# Mutational analysis of a minibinder against a DoxX family protein

The target is a DoxX family protein from Hydrotalea.

Target sequence: MTVLYVAAGINHFLQPRIYIKIMPFYFPAKKFLNIAAGIAEITLGIALYFDETRYWAAWIIMAMLTSFFPVHIHMQQLAPFKMGKFTITKQLAFIRTLLQFVLIYWAYTFTR

Starting minibinder sequence: GPPPQPPAAAAVEEILVALMIYAVVMEPRYEEREERGELSEEEREEEEYLLSIGWSAIFIAIN

Structure prediction before any mutation:
């Protein structure tokens, strides 16, 4: 889980446009939110690695993943669209939203 | 020490990250080569296919 979150967090800085594109129109300060999410994912991914911080990092990750649901709903509304060379259909966006619950459960296992 | 997770989950994670890295690194190189007309049609199709796989990994991991 650490490697995934660190990699995803770094990509917020390497490819910021994809994250801003999928944000709903009612999100304020989209550039700032993208930077904050990137930093949070990197730091929380690292914090999962260590026994001392794993419990709290896992709970914060679950809260963060829950807060991303409006973004996933917006992706469903925006589909079909292209993310680089890959086309996101409405079906793929829906499946990705369902995956969010799996990711939340996966983070929960780090509290146990 | 590292948190426990199944070996299959670790392998999937590594593959996803490797595909993400491919897309991030190779997209700008592909675009430069395409702009300069340095790609045959076959090379263009092959690279776009590989890049699409990398971008699908970015989509799966998007947070």
């Amino acid at each position: 889980m650490t490697v995934l979150y660190v990699a995803a967090g770094i990509n917020h800085f390497l490819q910021p446009r994809i994250y801003i594109k999928i944000m709903p129109f009612y999100f304020p300060a989209k550039k700032f939110l993208n930077i904050a999410a990137g930093i949070a994912e990197i730091t929380l991914g690292i914090a999962l690695y260590f026994d001392e911080t794993r419990y709290w990092a896992a709970w914060i990750i679950m809260a963060m993943l829950t807060s991303f649901f409006p973004v996933h709903i917006h992706m469903q509304q925006l589909a079909p669209f292209k993310m680089g060379k890959f086309t996101i259909t409405k079906q793929l966006a829906f499946i990705r939203t369902l995956l969010q619950f799996v990711l939340i459960y996966w983070a929960y296992t780090f509290t146990r | 020490g590292p948190p426990p997770q199944p070996p299959a989950a670790a392998a999937v994670e590594e593959i996803l990250v490797a595909l993400m890295i491919y897309a991030v690194v190779m997209e700008p190189r592909y675009e430069e080569r395409e702009e300069r007309g340095e790609l045959s049609e076959e090379e263009r199709e092959e690279e776009e296919y590989l890049l699409s796989i990398g971008w699908s990994a970015i989509f799966i991991a998007i947070n």

All structures and binding effects described here are computed, not measured, and may be mistaken.

## 1. Design F59L

With F59L, the modelled interface deteriorates relative to the starting design, which serves as the reference. Phe59, in the binder's second helix, rests against the target's Met75, Met83, Phe86, Ile88, Leu92 and Arg96, and its backbone hydrogen-bonds to Arg96. The variant has no reliable predicted pose, so its contacts are unknown. Leucine is hydrophobic but smaller, and probably fills this largely nonpolar pocket less completely.

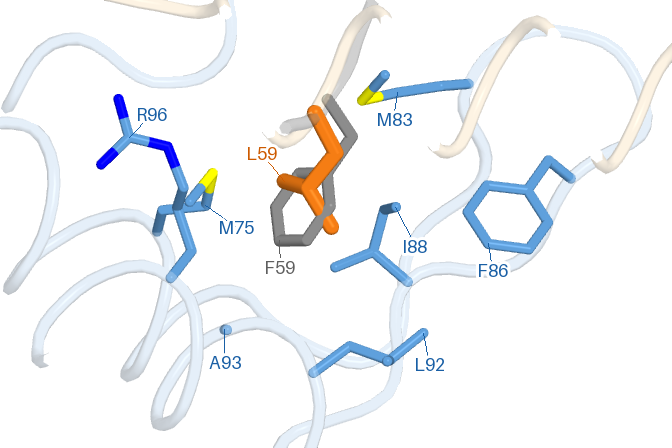
F59L beside target Met75, Phe86 and Arg96, with the old side chain in gray, the new one in orange and target residues in blue. Here and below, any dashes link polar atoms that lie close in one sampled model; the text counts only contacts that most of the models share.

## 2. Design S52E/S56F/F59L

The combination S52E/S56F/F59L is computed to be unfavorable. In the reference, the second helix places Ser52 against target Lys85 and Ser56 against target Phe86. A glutamate near the lysine and a ring near the phenylalanine look complementary, but they do not rescue the leucine at 59. The variant's placement is uncertain, and neither serine mutation is tested alone.

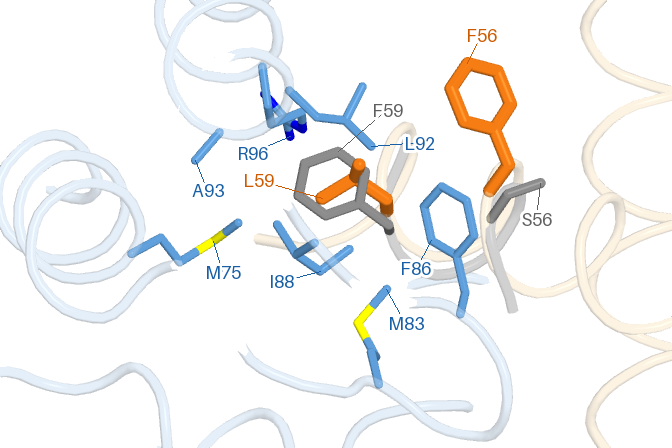
F59L and S56F near target Met83, Phe86 and Ile88.

## 3. Design F59R

F59R causes the modelled interface to deteriorate sharply, leaving no dependable pose. Arginine would bring a positive charge into the nonpolar pocket that holds Phe59, next to the target's own Arg96. Charge burial and repulsion could both explain why it fares worse than leucine.

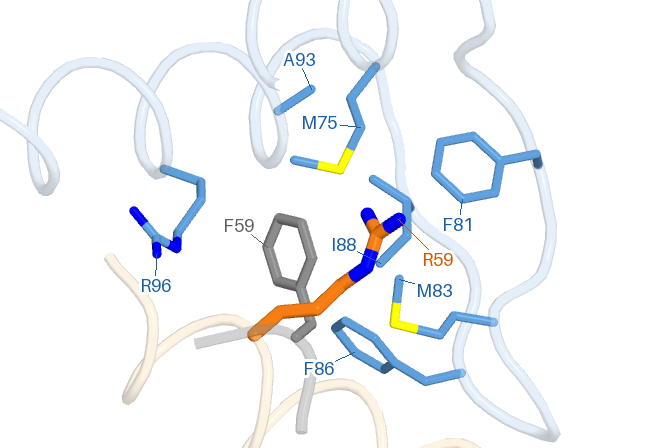
F59R overlaid on the reference pose, near target Met75, Phe86 and Arg96.

## 4. Design A9Q/E31F/F59L

A9Q/E31F/F59L is computed to be strongly unfavorable. Ala9 and Glu31, in the binder's first helix, only graze target Trp106 and Lys85, respectively. The loss exceeds that of F59L alone, suggesting an added cost from one or both of the other mutations. With such light original contacts and no trustworthy new pose, its source is unclear.

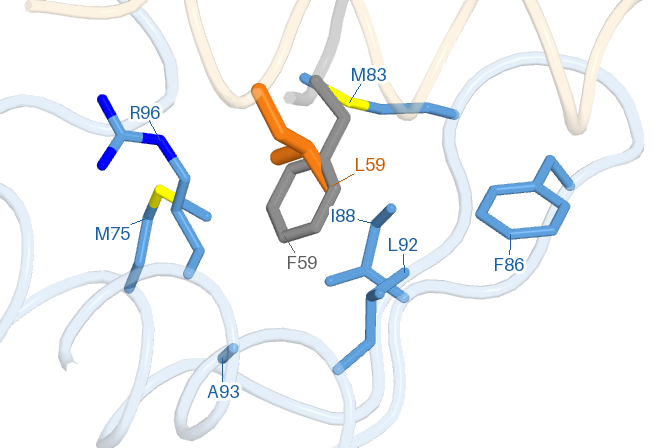
F59L among target Met75, Ile88 and Leu92.

## 5. Design W55T

The modelled interface deteriorates markedly with W55T. Trp55, one turn before Phe59, spans the target's Gln15, Ile18, Met83, Gly84 and Lys85, bridging two regions distant in sequence. The variant cannot be placed with confidence, but a small, polar threonine is unlikely to cover the same surface as an indole ring.

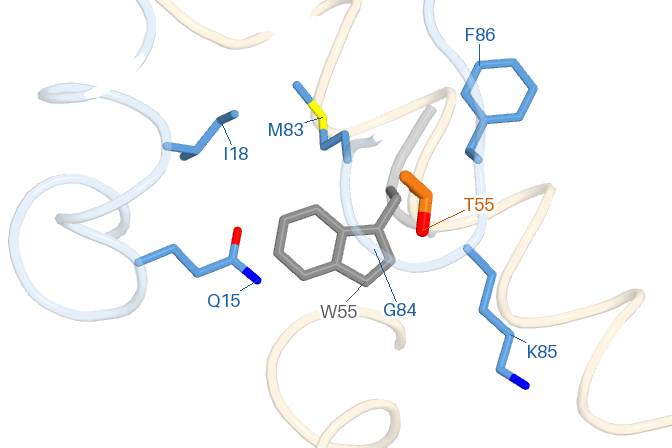
W55T near target Gln15, Ile18, Met83 and Lys85.

## 6. Design F59W

F59W is computed to be unfavorable and yields no well-defined complex. Tryptophan keeps the aromatic character of Phe59 but is bulkier. Taken with the leucine result, this suggests that the pocket around target Met75 and Phe86 selects for size and shape as well as hydrophobicity.

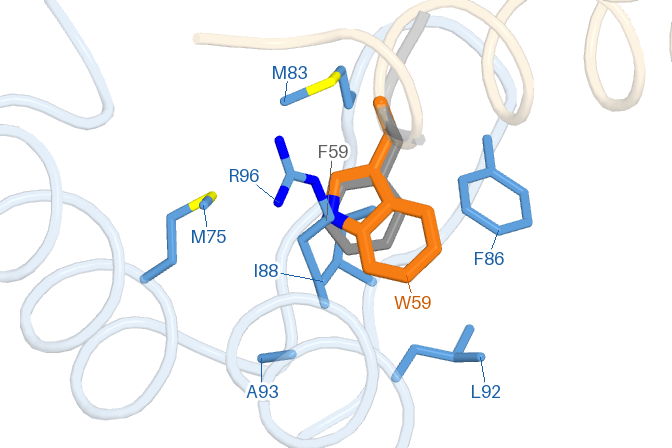
F59W among target Met75, Phe86, Ile88 and Leu92.

## 7. Design F59M/A61D

Under F59M/A61D, the modelled interface deteriorates severely. Ala61, at the end of the second helix, lightly brushes target Leu4, Ala8 and Arg96. Aspartate might pair with the arginine, but would also set a charge beside nonpolar residues, while methionine gives up the ring at 59. The pose is unresolved, and the two effects cannot be separated.

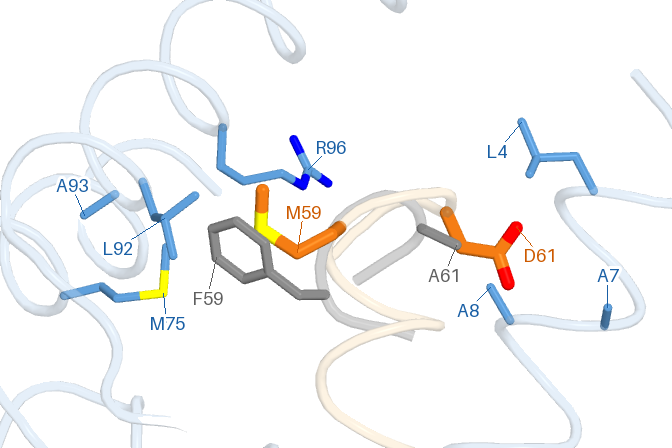
F59M and A61D near target Leu4, Ala8, Met75 and Arg96.

## 8. Design E13Y/S56P/I60E

E13Y/S56P/I60E is computed to be highly unfavorable, with no credible pose. In the reference, Glu13 of the first helix hydrogen-bonds to the backbone of target Met1, Val3 and Leu4. Ser56 contacts target Phe86, and the backbone of Ile60 bonds to target Arg96. Losing the carboxylate at 13, straining the second helix with proline and adding a charge at 60 could each contribute.

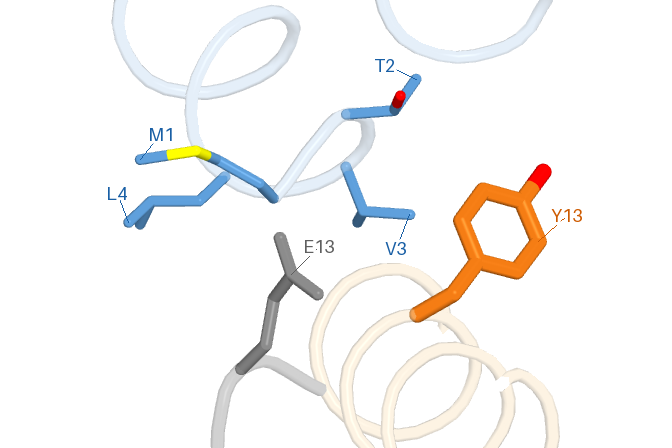
E13Y superimposed on the reference pose, beside target Met1, Thr2, Val3 and Leu4.

## 9. Design E13Y

With E13Y alone, the modelled interface also deteriorates greatly, so this mutation suffices for a large loss. Glu13 appears to cap the start of the target's first helix, where exposed backbone NH groups suit a negatively charged acceptor. Although the variant's pose is uncertain, a bulky, neutral tyrosine is unlikely to reproduce that arrangement.

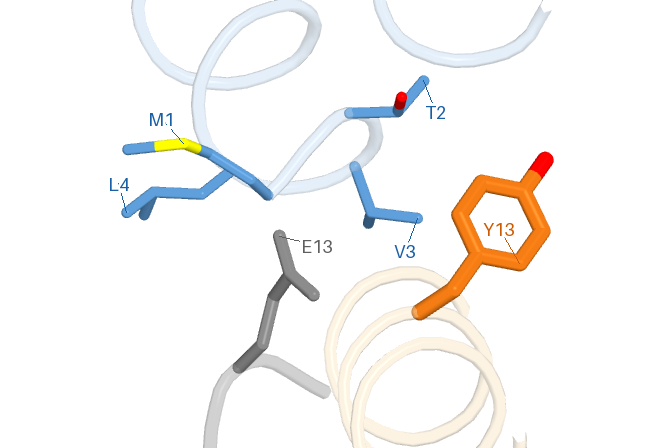
E13Y laid onto the reference pose, next to target Met1, Val3 and Leu4.

## 10. Design V24P/I58T

V24P/I58T is computed to be very unfavorable. Val24, in the first helix, lies against target Leu14, while Ile58, in the second, only skims target Asn11, Gln15, Ile18 and Met83. Proline may distort the first helix, and threonine may weaken nonpolar packing within the binder. No reliable pose is available to support either explanation.

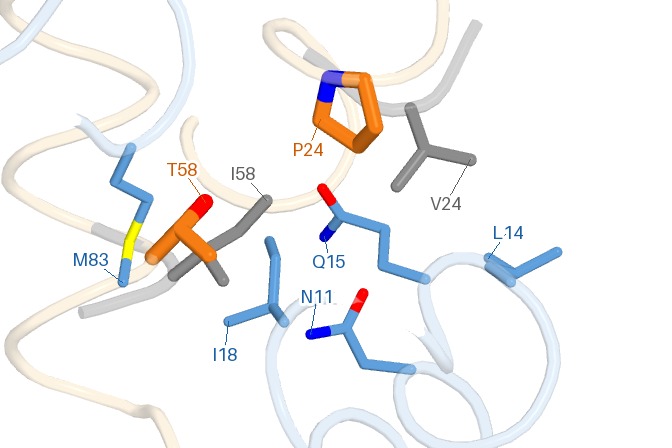
I58T and V24P near target Asn11, Leu14, Gln15 and Ile18.

## 11. Design P2E/A9F

With P2E/A9F, the modelled interface improves, and this design replaces the starting sequence as the reference. Pro2, in the binder's N-terminal loop, contacts only target Tyr49. Glu2 keeps that contact, adds packing with target Thr2 and Phe110, and hydrogen-bonds to the Thr2 side chain and the backbone of Met1 and Thr2. Phe9 settles against target Trp106, which alanine hardly reaches.

Neighbouring binder residues adjust. Gly1 gains a backbone hydrogen bond with target Tyr49, and Gln5 trades its bond to Met1 for one to Trp106 while also meeting Phe110. Pro3 loses contact with Tyr49, and Glu13 loses its packing against Val3. The new polar network and the aromatic contact are both plausible sources of the gain, but neither is isolated.

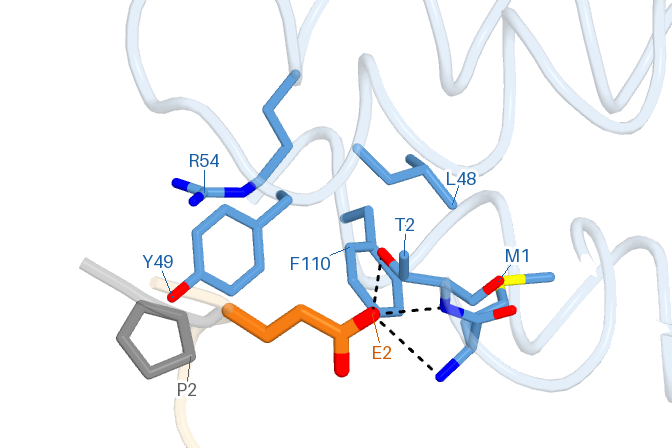
P2E beside target Met1, Thr2, Tyr49 and Phe110.

## 12. Design E2N/E31D

Against the new reference, E2N/E31D is computed to be strongly unfavorable, and its pose is poorly defined. Both mutations shorten a side chain. Asparagine also lacks the charge of Glu2 and may fail to sustain the hydrogen bonds to target Met1 and Thr2. Glu31 has only marginal contact with target Lys85, which makes position 2 the likelier cause, though this remains untested.

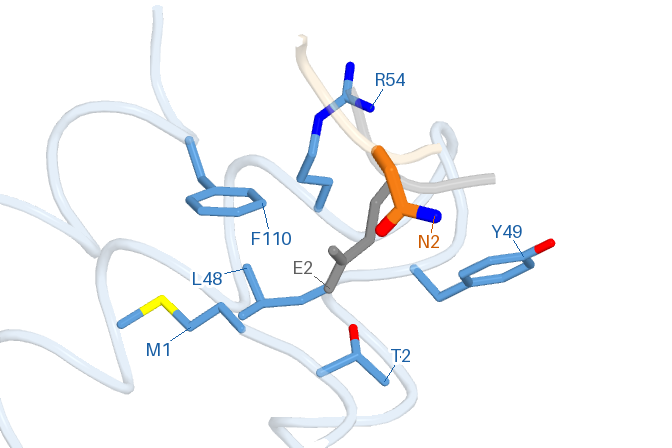
E2N near target Met1, Thr2 and Tyr49.

## 13. Design F59E

F59E makes the modelled interface deteriorate steeply, with no secure placement. Glutamate could in principle pair with target Arg96, but the rest of the Phe59 pocket is nonpolar. Since arginine also fares very poorly, the cost probably comes from losing the ring and burying a charge of either sign.

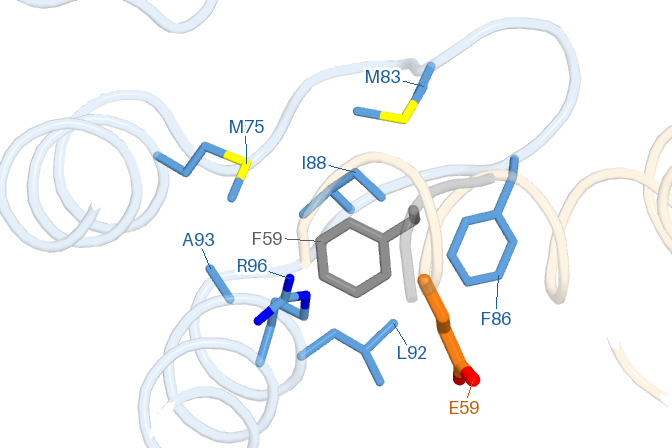
F59E overlaid on the reference pose, among target Met75, Phe86, Leu92 and Arg96.

## 14. Design A61R

A61R is computed to be severely unfavorable, even though Ala61 makes only glancing contact with target Leu4, Ala8 and Arg96. The new contacts cannot be determined. Arginine may crowd this space or repel Arg96, so a lightly contacting residue is not necessarily free to change.

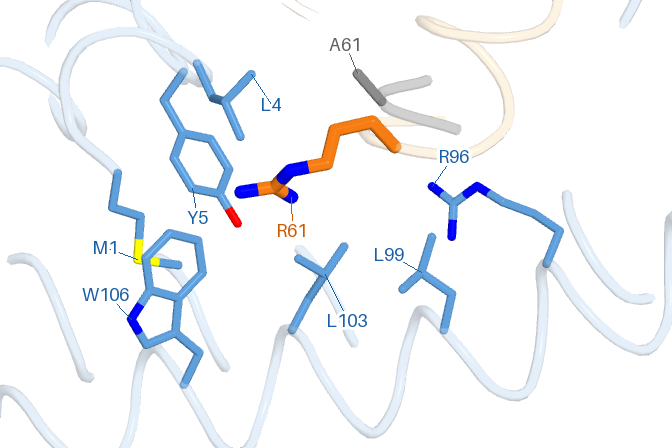
A61R near target Leu4, Tyr5, Arg96 and Leu99.

## 15. Design V24N/I58V/N63I

The modelled interface improves with V24N/I58V/N63I, and these mutations join P2E/A9F in the reference. Val24, which by this stage only grazes target Asn11, Leu14 and Gln15, gives way to an asparagine that hydrogen-bonds to Asn11 and Gln15. Val58 remains peripheral, much like the isoleucine.

At the binder's C-terminus, Asn63 contacts target Phe68 and hydrogen-bonds to Arg96 and, through a backbone interaction, His12. Ile63 gives up those bonds but packs against target Tyr5, Ala8, Glu41 and Phe68, while binder Ile62 loses contact with target Met75. Pairing amide with amide at 24 and extending the packing at 63 may both help, although their shares are unknown.

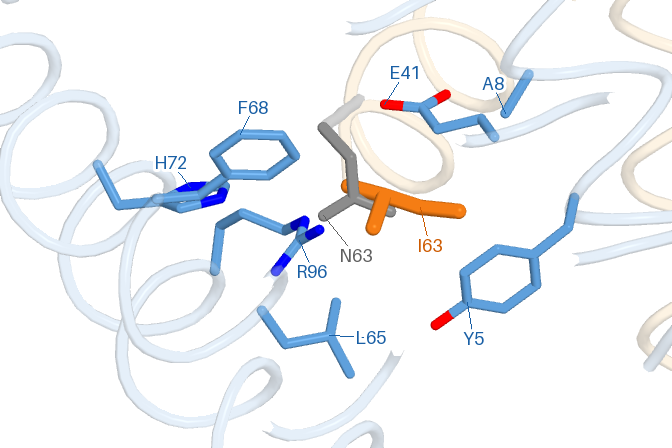
N63I among target Tyr5, Ala8, Glu41 and Phe68.

## 16. Design E13Q

Despite being conservative, E13Q is computed to be highly unfavorable and gives no convincing pose. Glutamine has nearly the shape of glutamate, but replaces one accepting oxygen with a donor and removes the charge. Together with E13Y, this suggests that the backbone of target Met1, Val3 and Leu4 calls for the carboxylate itself.

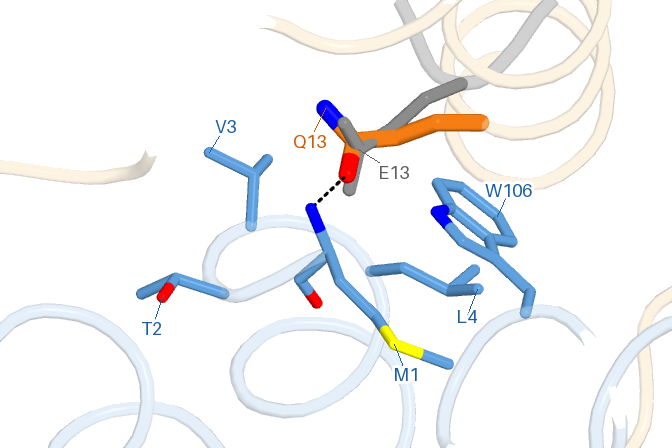
E13Q beside target Met1, Thr2, Val3 and Leu4.

## 17. Design I63M

With I63M, the modelled interface improves, and the mutation is retained. Met63 keeps the isoleucine's contacts with target Tyr5, Ala8, Glu41 and Phe68, reaches Leu4 and Leu65 as well, and forms backbone hydrogen bonds to His72 and Gln100. Its longer, unbranched side chain probably fits this mostly hydrophobic recess better and lets the terminal backbone find polar partners.

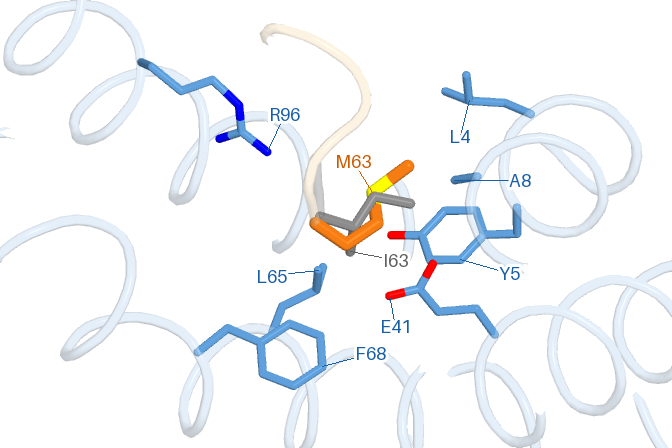
I63M among target Leu4, Tyr5, Leu65 and Phe68.

## Final design and the preferences of the target

The best design carries P2E/A9F/V24N/I58V/N63M, and its confidently modelled interface is computed to be far more favorable than the starting one.

Final minibinder sequence: GEPPQPPAFAAVEEILVALMIYANVMEPRYEEREERGELSEEEREEEEYLLSIGWSAVFIAIM

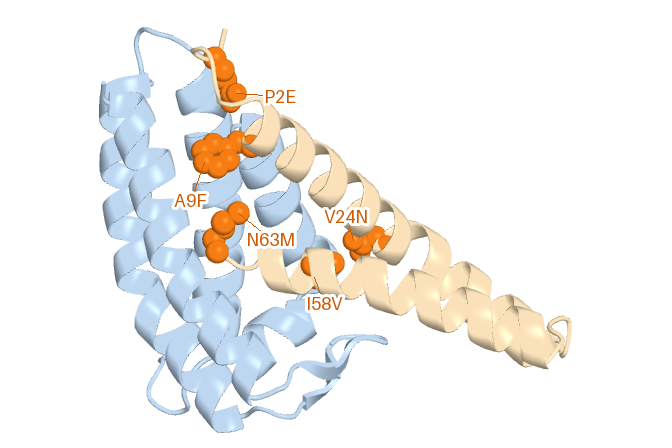
The final complex, with the target in pale blue, the binder in pale orange and side chains that differ from the start as orange spheres.

The predictions favor a binder that keeps Glu13 against the start of the target's first helix, Trp55 across target Ile18 and the Met83 to Lys85 segment, and Phe59 in the pocket lined by Met75, Phe86, Ile88 and Leu92. Position 13 appears to need a carboxylate, 55 a broad ring, and 59 phenylalanine in particular. At 63, flexible, hydrophobic methionine is preferred to isoleucine.

The predictions also favor glutamate at 2 for target Met1 and Thr2, an aromatic ring at 9 for Trp106, and an amide at 24 for Asn11 and Gln15, although each is supported only in combination. In the final model, binder Glu27 and Glu31 also form salt bridges with target Lys85.

The changes to avoid, on this computed evidence, are neutralizing Glu13, shrinking Trp55, resizing or charging Phe59, and placing a large cation at 61. Helical prolines and shortened side chains at 2 and 31 also warrant caution, though they appear only alongside other mutations.